Tuning a minibinder against a TF-B3 domain

The target was a TF-B3 domain-containing protein from Myrtoideae, or possibly one domain of it, with this sequence: MEKRLTHSDLGHLSRLLIGQDLVKSHFLRWMSEETVRQVESGQGADVIVRDMDTSSEHRLVFVFWASSGSYVLKGGWIKEFVKRRGLATGDEVGIYWEPIASEFHFSLLHRAN

The starting design was a minibinder of 92 residues: NKEEERAKRILREMADRLEALAKELAKKVDKLPKKLQKQTRKMLKQARELIKEDRKRLETEPLTKRGFNKIKFVLQYFIVAFKRLLAIAKKQ

Here is the predicted structure of the unmutated complex.
Amino acid sequence: MEKRLTHSDLGHLSRLLIGQDLVKSHFLRWMSEETVRQVESGQGADVIVRDMDTSSEHRLVFVFWASSGSYVLKGGWIKEFVKRRGLATGDEVGIYWEPIASEFHFSLLHRAN
Amino acid sequence: NKEEERAKRILREMADRLEALAKELAKKVDKLPKKLQKQTRKMLKQARELIKEDRKRLETEPLTKRGFNKIKFVLQYFIVAFKRLLAIAKKQ
């Protein structure tokens, strides 16, 4: 739901890390079985992330990384969000799954500095 | 101050909008595909609780920019979802 960005979320890995408890409680049970299979397989599911602040859509990949036991949004995170929105360590973002259109909603809630 | 009161007014109007959508959707839940009905009833309950909490906070607490953004984001989420659900119900 809400996440404070870490240094690694802004780094060269080009991904937003989301905790397992948040993903399981808020996202997975609302996704179709095919989407869950793609995410959990490590191949990843193509998803739309809608920026509610700018009214824009961005295509990313939602995937489970077994090596770290973590879910991530990747495949353009730096270009489409970090650089475009000027995100920094400590910024707070909101992430929701909208199950009717099968998309994520994003908002920048607070700038740290 | 005037900016804070304007911000509170925007959020109250959004809460009023969501409440109206929720009331309309509640009348049409049975017209939705069966697989969506249970989920919709859960979202309606969550939205009613959210509206009650937000109205209380807006009446009793100062509104920061962070608080405004957080409340707006969650209200927008439900407004978008309920408008989509109403559109589905009208097609049935």
């Amino acid at each position: 739901m809400e996440k404070r960005l870490t240094h690694s979320d802004l780094g060269h890995l080009s991904r937003l890390l989301i905790g397992q408890d948040l993903v399981k409680s808020h996202f997975l049970r609302w996704m179709s079985e095919e989407t869950v299979r793609q995410v959990e397989s490590g191949q990843g599911a193509d998803v739309i992330v809608r920026d509610m602040d700018t009214s824009s859509e961005h295509r990313l990949v939602f995937v489970f990384w077994a090596s770290s036991g973590s879910y991530v949004l990747k495949g353009g995170w730096i270009k489409e969000f970090v650089k475009r929105r000027g995100l920094a360590t400590g910024d707070e973002v909101g992430i929701y799954w909208e199950p009717i259109a099968s998309e994520f909603h994003f908002s920048l809630l607070h700038r740290a500095n | 101050n005037k900016e804070e009161e304007r911000a509170k007014r925007i959020l109250r109007e959004m809460a009023d909008r969501l409440e109206a959508l929720a009331k309309e959707l509640a009348k049409k839940v049975d017209k939705l595909p069966k697989k969506l009905q249970k989920q919709t009833r859960k979202m309606l309950k969550q939205a009613r609780e959210l509206i009650k909490e937000d109205r209380k906070r807006l009446e009793t607490e100062p509104l920061t920019k962070r608080g405004f953004n957080k409340i707006k984001f969650v209200l927008q989420y439900f407004i978008v979802a309920f408008k989509r659900l109403l559109a589905i119900a009208k097609k049935q």

The site lay mostly on the target's β-strands, where G94, I95, Y96, H105, F106, S107 and L109 formed a largely uncharged patch with the loop residue M52. Around it were the target's acidic E2, E92, E98 and E103, a loop running from P99 to A101, and a helix carrying R29 and W30.

The binder met this surface mainly with its third helix, placing F73 on the uncharged patch and pairing R66, K70 and R84 with target glutamates. From the binder's second helix, Q39 rested against target W30. Every structure here is computed, and each effect reflects a prediction model's rating of the interface, not a measurement.

The first round tried K70F in the binder's third helix, and predicted affinity decreased. The lysine had lain against target E2 and formed a salt bridge with it. Phenylalanine has no charge to offer a glutamate, so the loss of that pairing is a plausible cause, though the variant could not be placed on the target with confidence. The starting design was kept.

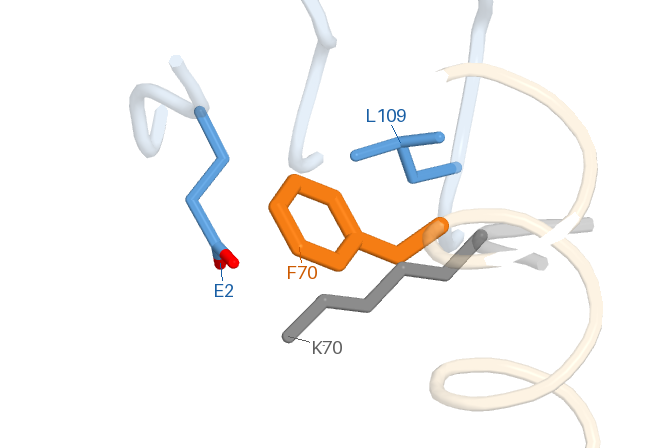
K70F beside target E2 and L109, with the old side chain in gray, the new one in orange and target residues in blue. The close-ups each come from a single predicted structure, whose polar contacts are dashed; only those that persist from model to model count as bonds in the text.

Round two made I88K, near the end of the same helix, and predicted affinity was lower than for the starting design. The isoleucine had only grazed target I100, and the lysine variant had no reliable binding pose. So faint a contact does little to explain the result.

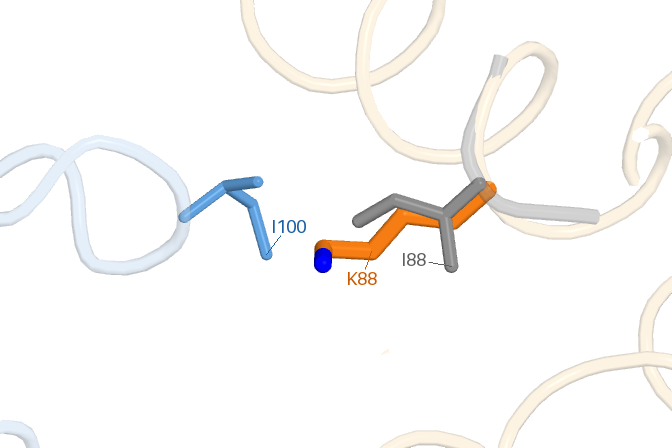
I88K shown with target I100.

In round three, F73Q was expected to reduce affinity. The phenylalanine ring had been nestled among target M52, G94, I95, Y96, H105, F106, S107 and L109. A glycine in a strand leaves room above the backbone that a flat aromatic ring can fill. Glutamine, smaller and polar, probably covered that space poorly, and the model no longer settled on a convincing complex.

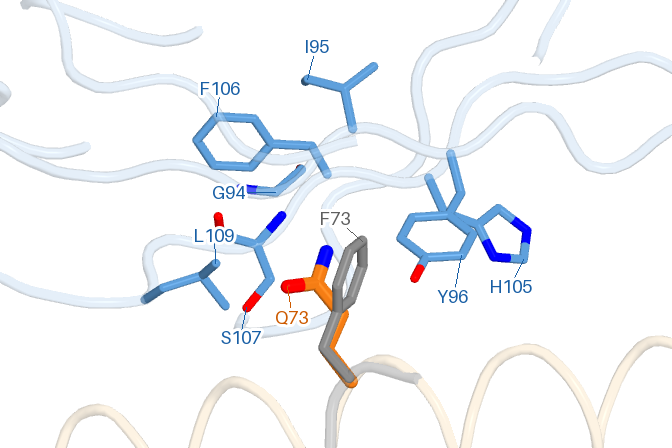
F73Q laid onto the earlier design's pose, among target G94, I95, Y96, H105, F106, S107 and L109.

Round four brought N69F, and predicted affinity decreased. The asparagine, one helical turn from binder F73, had touched target L109 and hydrogen bonded to its backbone. A phenylalanine can sit against a leucine, but its ring cannot supply that bond. This may have been the cost, although the variant's position on the target was too uncertain to tell.

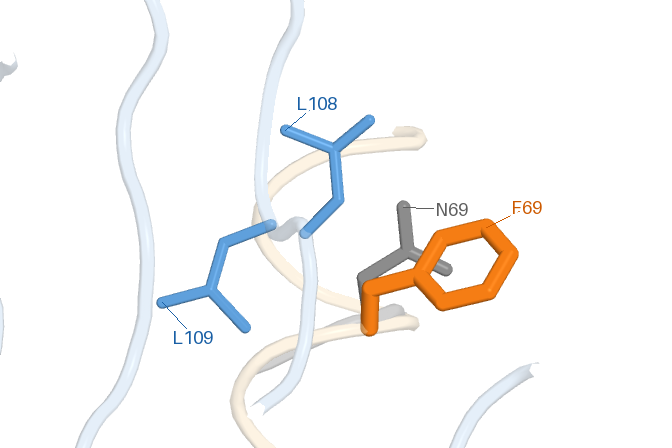
N69F laid onto the earlier design's pose, next to target L108 and L109.

Round five tested N69Q, which also had lower predicted affinity than the starting design. Glutamine keeps the amide of asparagine but carries it one carbon farther out. No dependable pose emerged, so it is only an inference that the extra length spoiled the fit to the backbone of target L109.

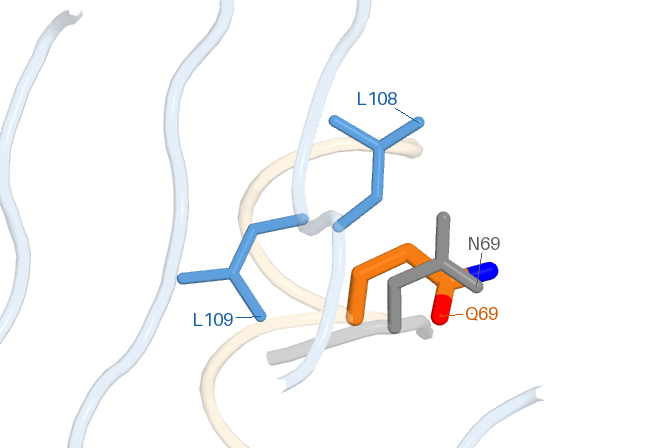
N69Q shown with target L108 and L109.

N69D, in round six, was likewise expected to reduce affinity, and it too left the binder's placement unresolved. Aspartate is almost the same shape as asparagine, but it is negatively charged and its side chain normally cannot donate a hydrogen bond. Together, the substitutions at this position suggested that the backbone of target L109 was best served by a short, neutral amide.

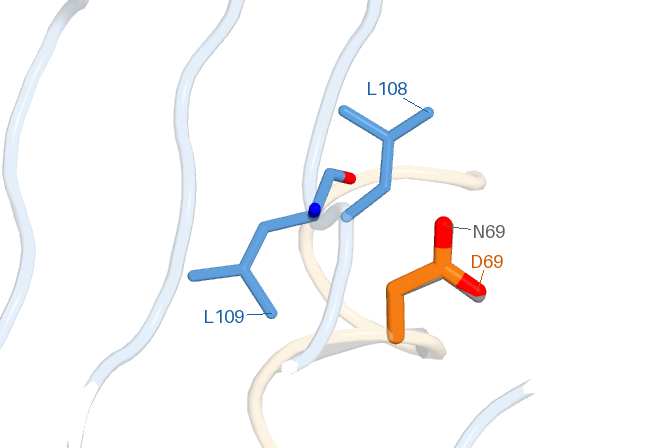
N69D laid onto the earlier design's pose, beside target L108 and L109.

Round seven shortened a side chain in the third helix with Q76N, and predicted affinity was lower. The glutamine had made only glancing contact with target M52, and the variant gave no trustworthy complex, so the contacts leave the outcome unexplained. Asparagine is generally less comfortable in a helix than glutamine, which could have contributed. The starting design was still the best design so far.

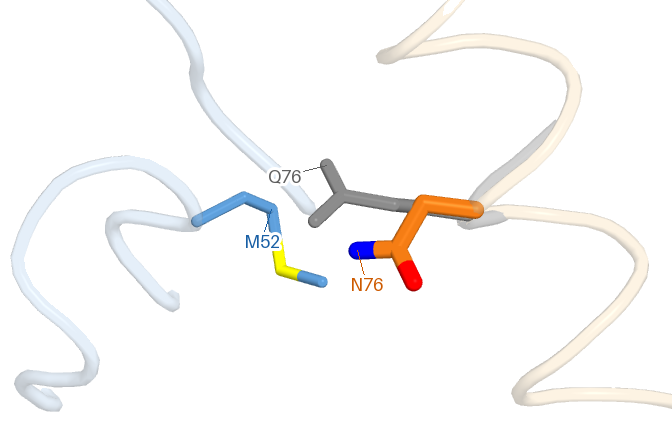
Q76N shown with target M52.

Round eight moved to the binder's second helix with K42E, and predicted affinity increased. The lysine had made no consistent contact with the target, whereas the glutamate formed a salt bridge with target R29 and leaned on target W30. Removing a positive charge near an arginine may have let the side chain settle against the target's helix, though this round could not separate the value of the salt bridge from that of the packing. K42E was carried forward.

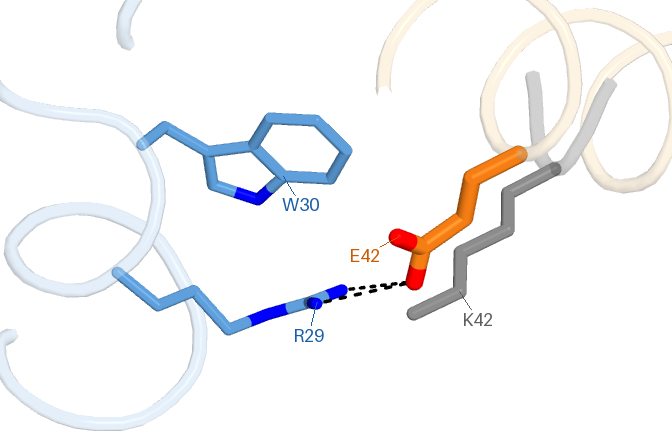
K42E beside target R29 and W30.

Round nine added R84Y to the K42E design, and predicted affinity decreased. From the third helix, the arginine had formed salt bridges with target E98 and E103 and lain against I100 and A101, despite the like charge of target R50 nearby. The tyrosine instead touched target W30 and P99, and the whole binder shifted. Binder Q39 gained contact with target R29, and binder V80 with target E98, but binder K70 lost its packing against target E2, and binder F73 came away from target M52 and H105. The arginine's salt bridges seem to have helped hold the helix in register.

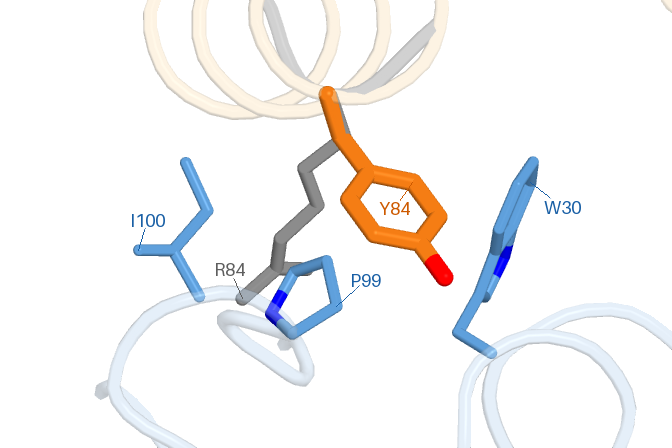
R84Y with the old binder laid onto the new pose, showing target W30, P99 and I100.

In round ten, F73T gave much lower predicted affinity than the best design so far. Threonine is far too short to span the patch from target M52 to L109 as the ring had, and its branched side chain is a poor fit for a helix. As with glutamine here, no credible pose remained, which pointed to the lost ring as the common cause.

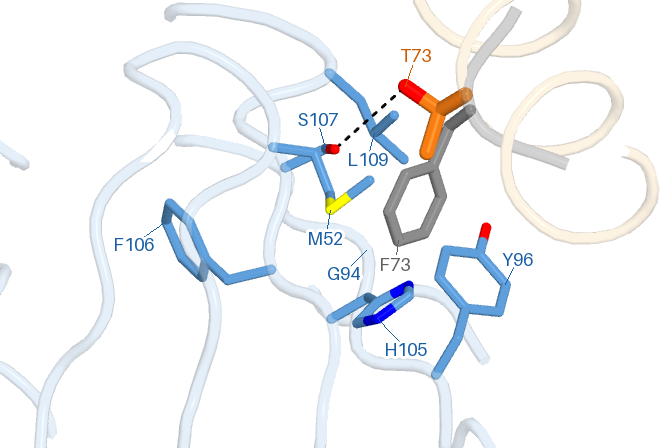
F73T among target M52, G94, Y96, H105, F106, S107 and L109.

Round eleven revisited N69Q, now alongside K42E, and predicted affinity again decreased. This time the complex was clear enough to inspect. The glutamine still touched target L109, but the hydrogen bond to its backbone was gone. That supported the idea that reach mattered at binder position 69, since a backbone partner has little freedom to move toward a misplaced amide.

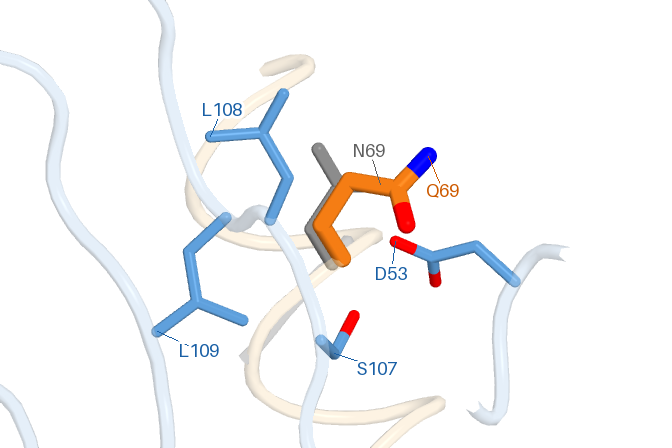
N69Q shown with target D53, S107, L108 and L109.

The substitution in round twelve, K70I, was expected to reduce affinity. In the best design so far, the lysine formed salt bridges with target E2 and E92. Isoleucine kept contact with E2 and also touched target L109, but it could make neither charge pair, and a new salt bridge from binder R66 to target E2 did not make up the difference. Like K70F, this suggested that the acidic edge of the site preferred a positive charge to a hydrophobic group.

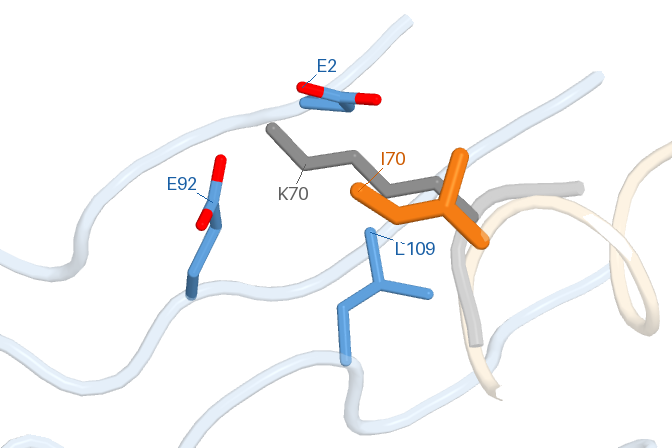
K70I beside target E2, E92 and L109.

Round thirteen tried E42Y, and predicted affinity was essentially unchanged. The tyrosine gave up the salt bridge with target R29 while staying against target W30. The salt bridge therefore looked replaceable, and what glutamate and tyrosine shared, contact with the tryptophan and no positive charge, may have mattered more. The glutamate was retained.

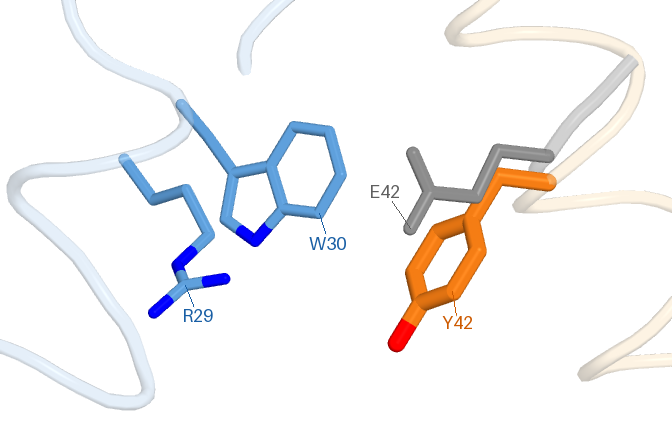
E42Y beside target R29 and W30.

Round fourteen made Y77S in the middle of the third helix, and predicted affinity increased greatly. The tyrosine had pressed against target Y96, W97, E98 and H105 and hydrogen bonded to the backbone of W97. Serine kept the contact with target Y96 and formed a hydrogen bond to target H105. Elsewhere, binder M43 now reached target P99, while binder V74 lost touch with target Y96.

A side chain with many contacts can still be too large for its place. The ring may have propped the two surfaces apart, with serine allowing a better fit while offering a hydroxyl to the histidine. K42E/Y77S became the best design so far.

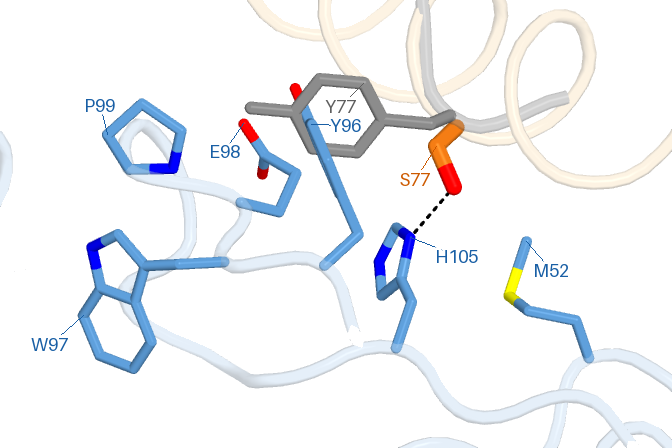
Y77S among target M52, Y96, W97, E98, P99 and H105.

With M43H, in round fifteen, predicted affinity was much lower. The methionine in the binder's second helix had rested on target W30 and P99, and the histidine touched the same residues, so the contacts alone do not account for the drop. One possibility is that a flexible, nonpolar chain molded itself to those rings better than a rigid, polar imidazole could. The methionine stayed.

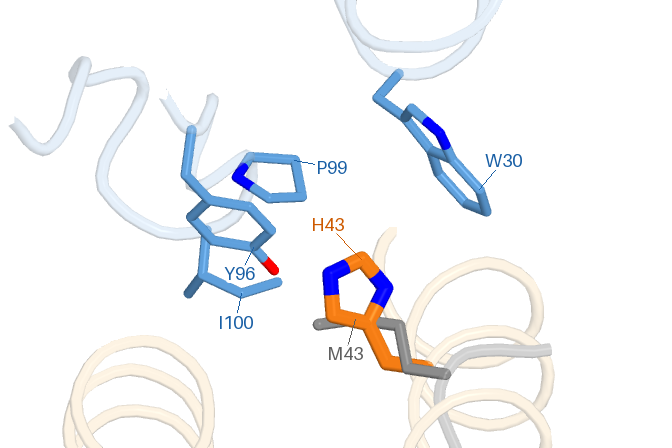
M43H shown with target W30, Y96, P99 and I100.

Round sixteen introduced V74Y in the third helix, which was expected to enhance affinity by a wide margin. Since Y77S, the valine had lacked a lasting partner on the target. Tyrosine reached the strand at the start of the target chain, hydrogen bonding to the backbone of M1 and to E2, and lying against E2 as well. Binder Q76 also settled onto target M52. The long ring with its polar tip probably helped by spanning a gap that valine could not, and V74Y joined the best design so far.

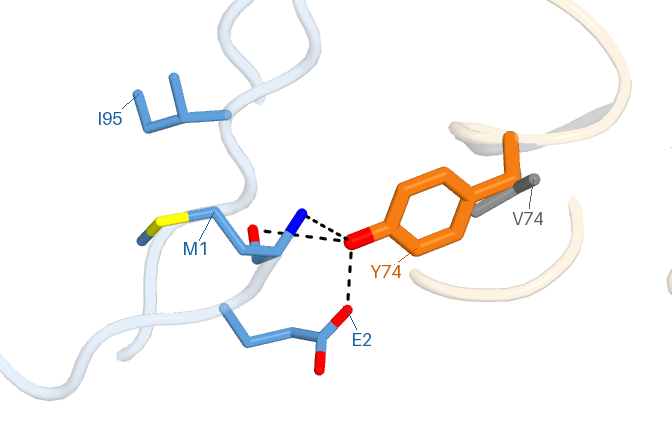
V74Y beside target M1, E2 and I95.

Round seventeen tested F73T on the K42E/V74Y/Y77S design, and predicted affinity decreased sharply. The phenylalanine had still been covering the patch around target G94, and with threonine the binder again lacked a well-defined position. The hydrogen bonds from neighboring binder Y74 and S77 apparently could not stand in for the ring, and the substitution was dropped.

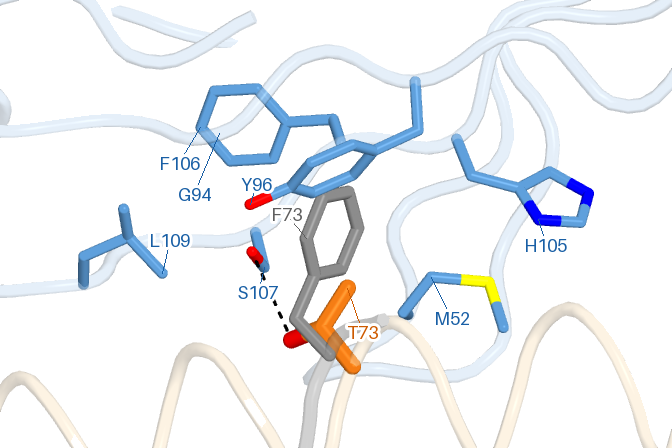
F73T shown with target M52, G94, Y96, H105, F106, S107 and L109.

The best design overall was K42E/V74Y/Y77S, with a confidently modelled interface and much higher predicted affinity than the start. Its sequence was: NKEEERAKRILREMADRLEALAKELAKKVDKLPKKLQKQTREMLKQARELIKEDRKRLETEPLTKRGFNKIKFYLQSFIVAFKRLLAIAKKQ

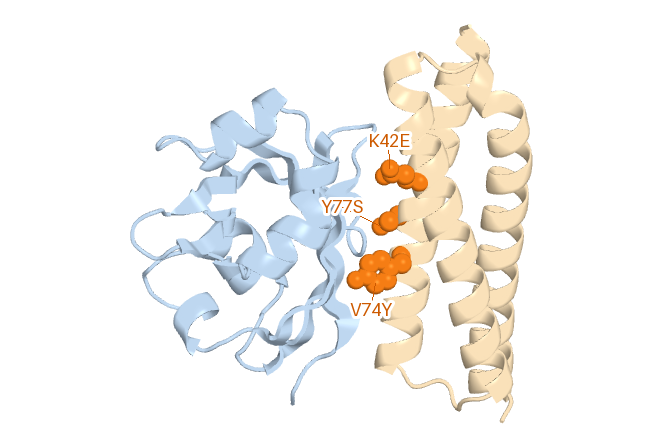
The whole final complex, with the target in pale blue, the binder in pale orange and the side chains that differ from the start as orange spheres.

For this target, the predictions favored a helix laid across the strands, with a phenylalanine at binder position 73 covering the patch around target G94. Along that helix, they favored a short, neutral amide at 69 for the backbone of target L109, a tyrosine at 74 to reach target M1 and E2, and a small hydroxyl side chain at 77 next to target H105. Positive charges suited the acidic edges, with lysine at 70 facing target E2 and arginine at 84 facing target E98 and E103. On the binder's second helix, the preference was for methionine at 43 against target W30 and P99, and for glutamate or tyrosine at 42 against W30.

The predictions argued against smaller polar residues at binder position 73, trading the charges at 70 or 84 for hydrophobic or aromatic groups, and changing the length or chemistry of the asparagine at 69. They also disfavored a bulky tyrosine at 77, histidine at 43 and lysine at 42. Binder Q76 and I88 fared better than the replacements tried, a reminder that even residues that scarcely meet the target can influence predicted affinity.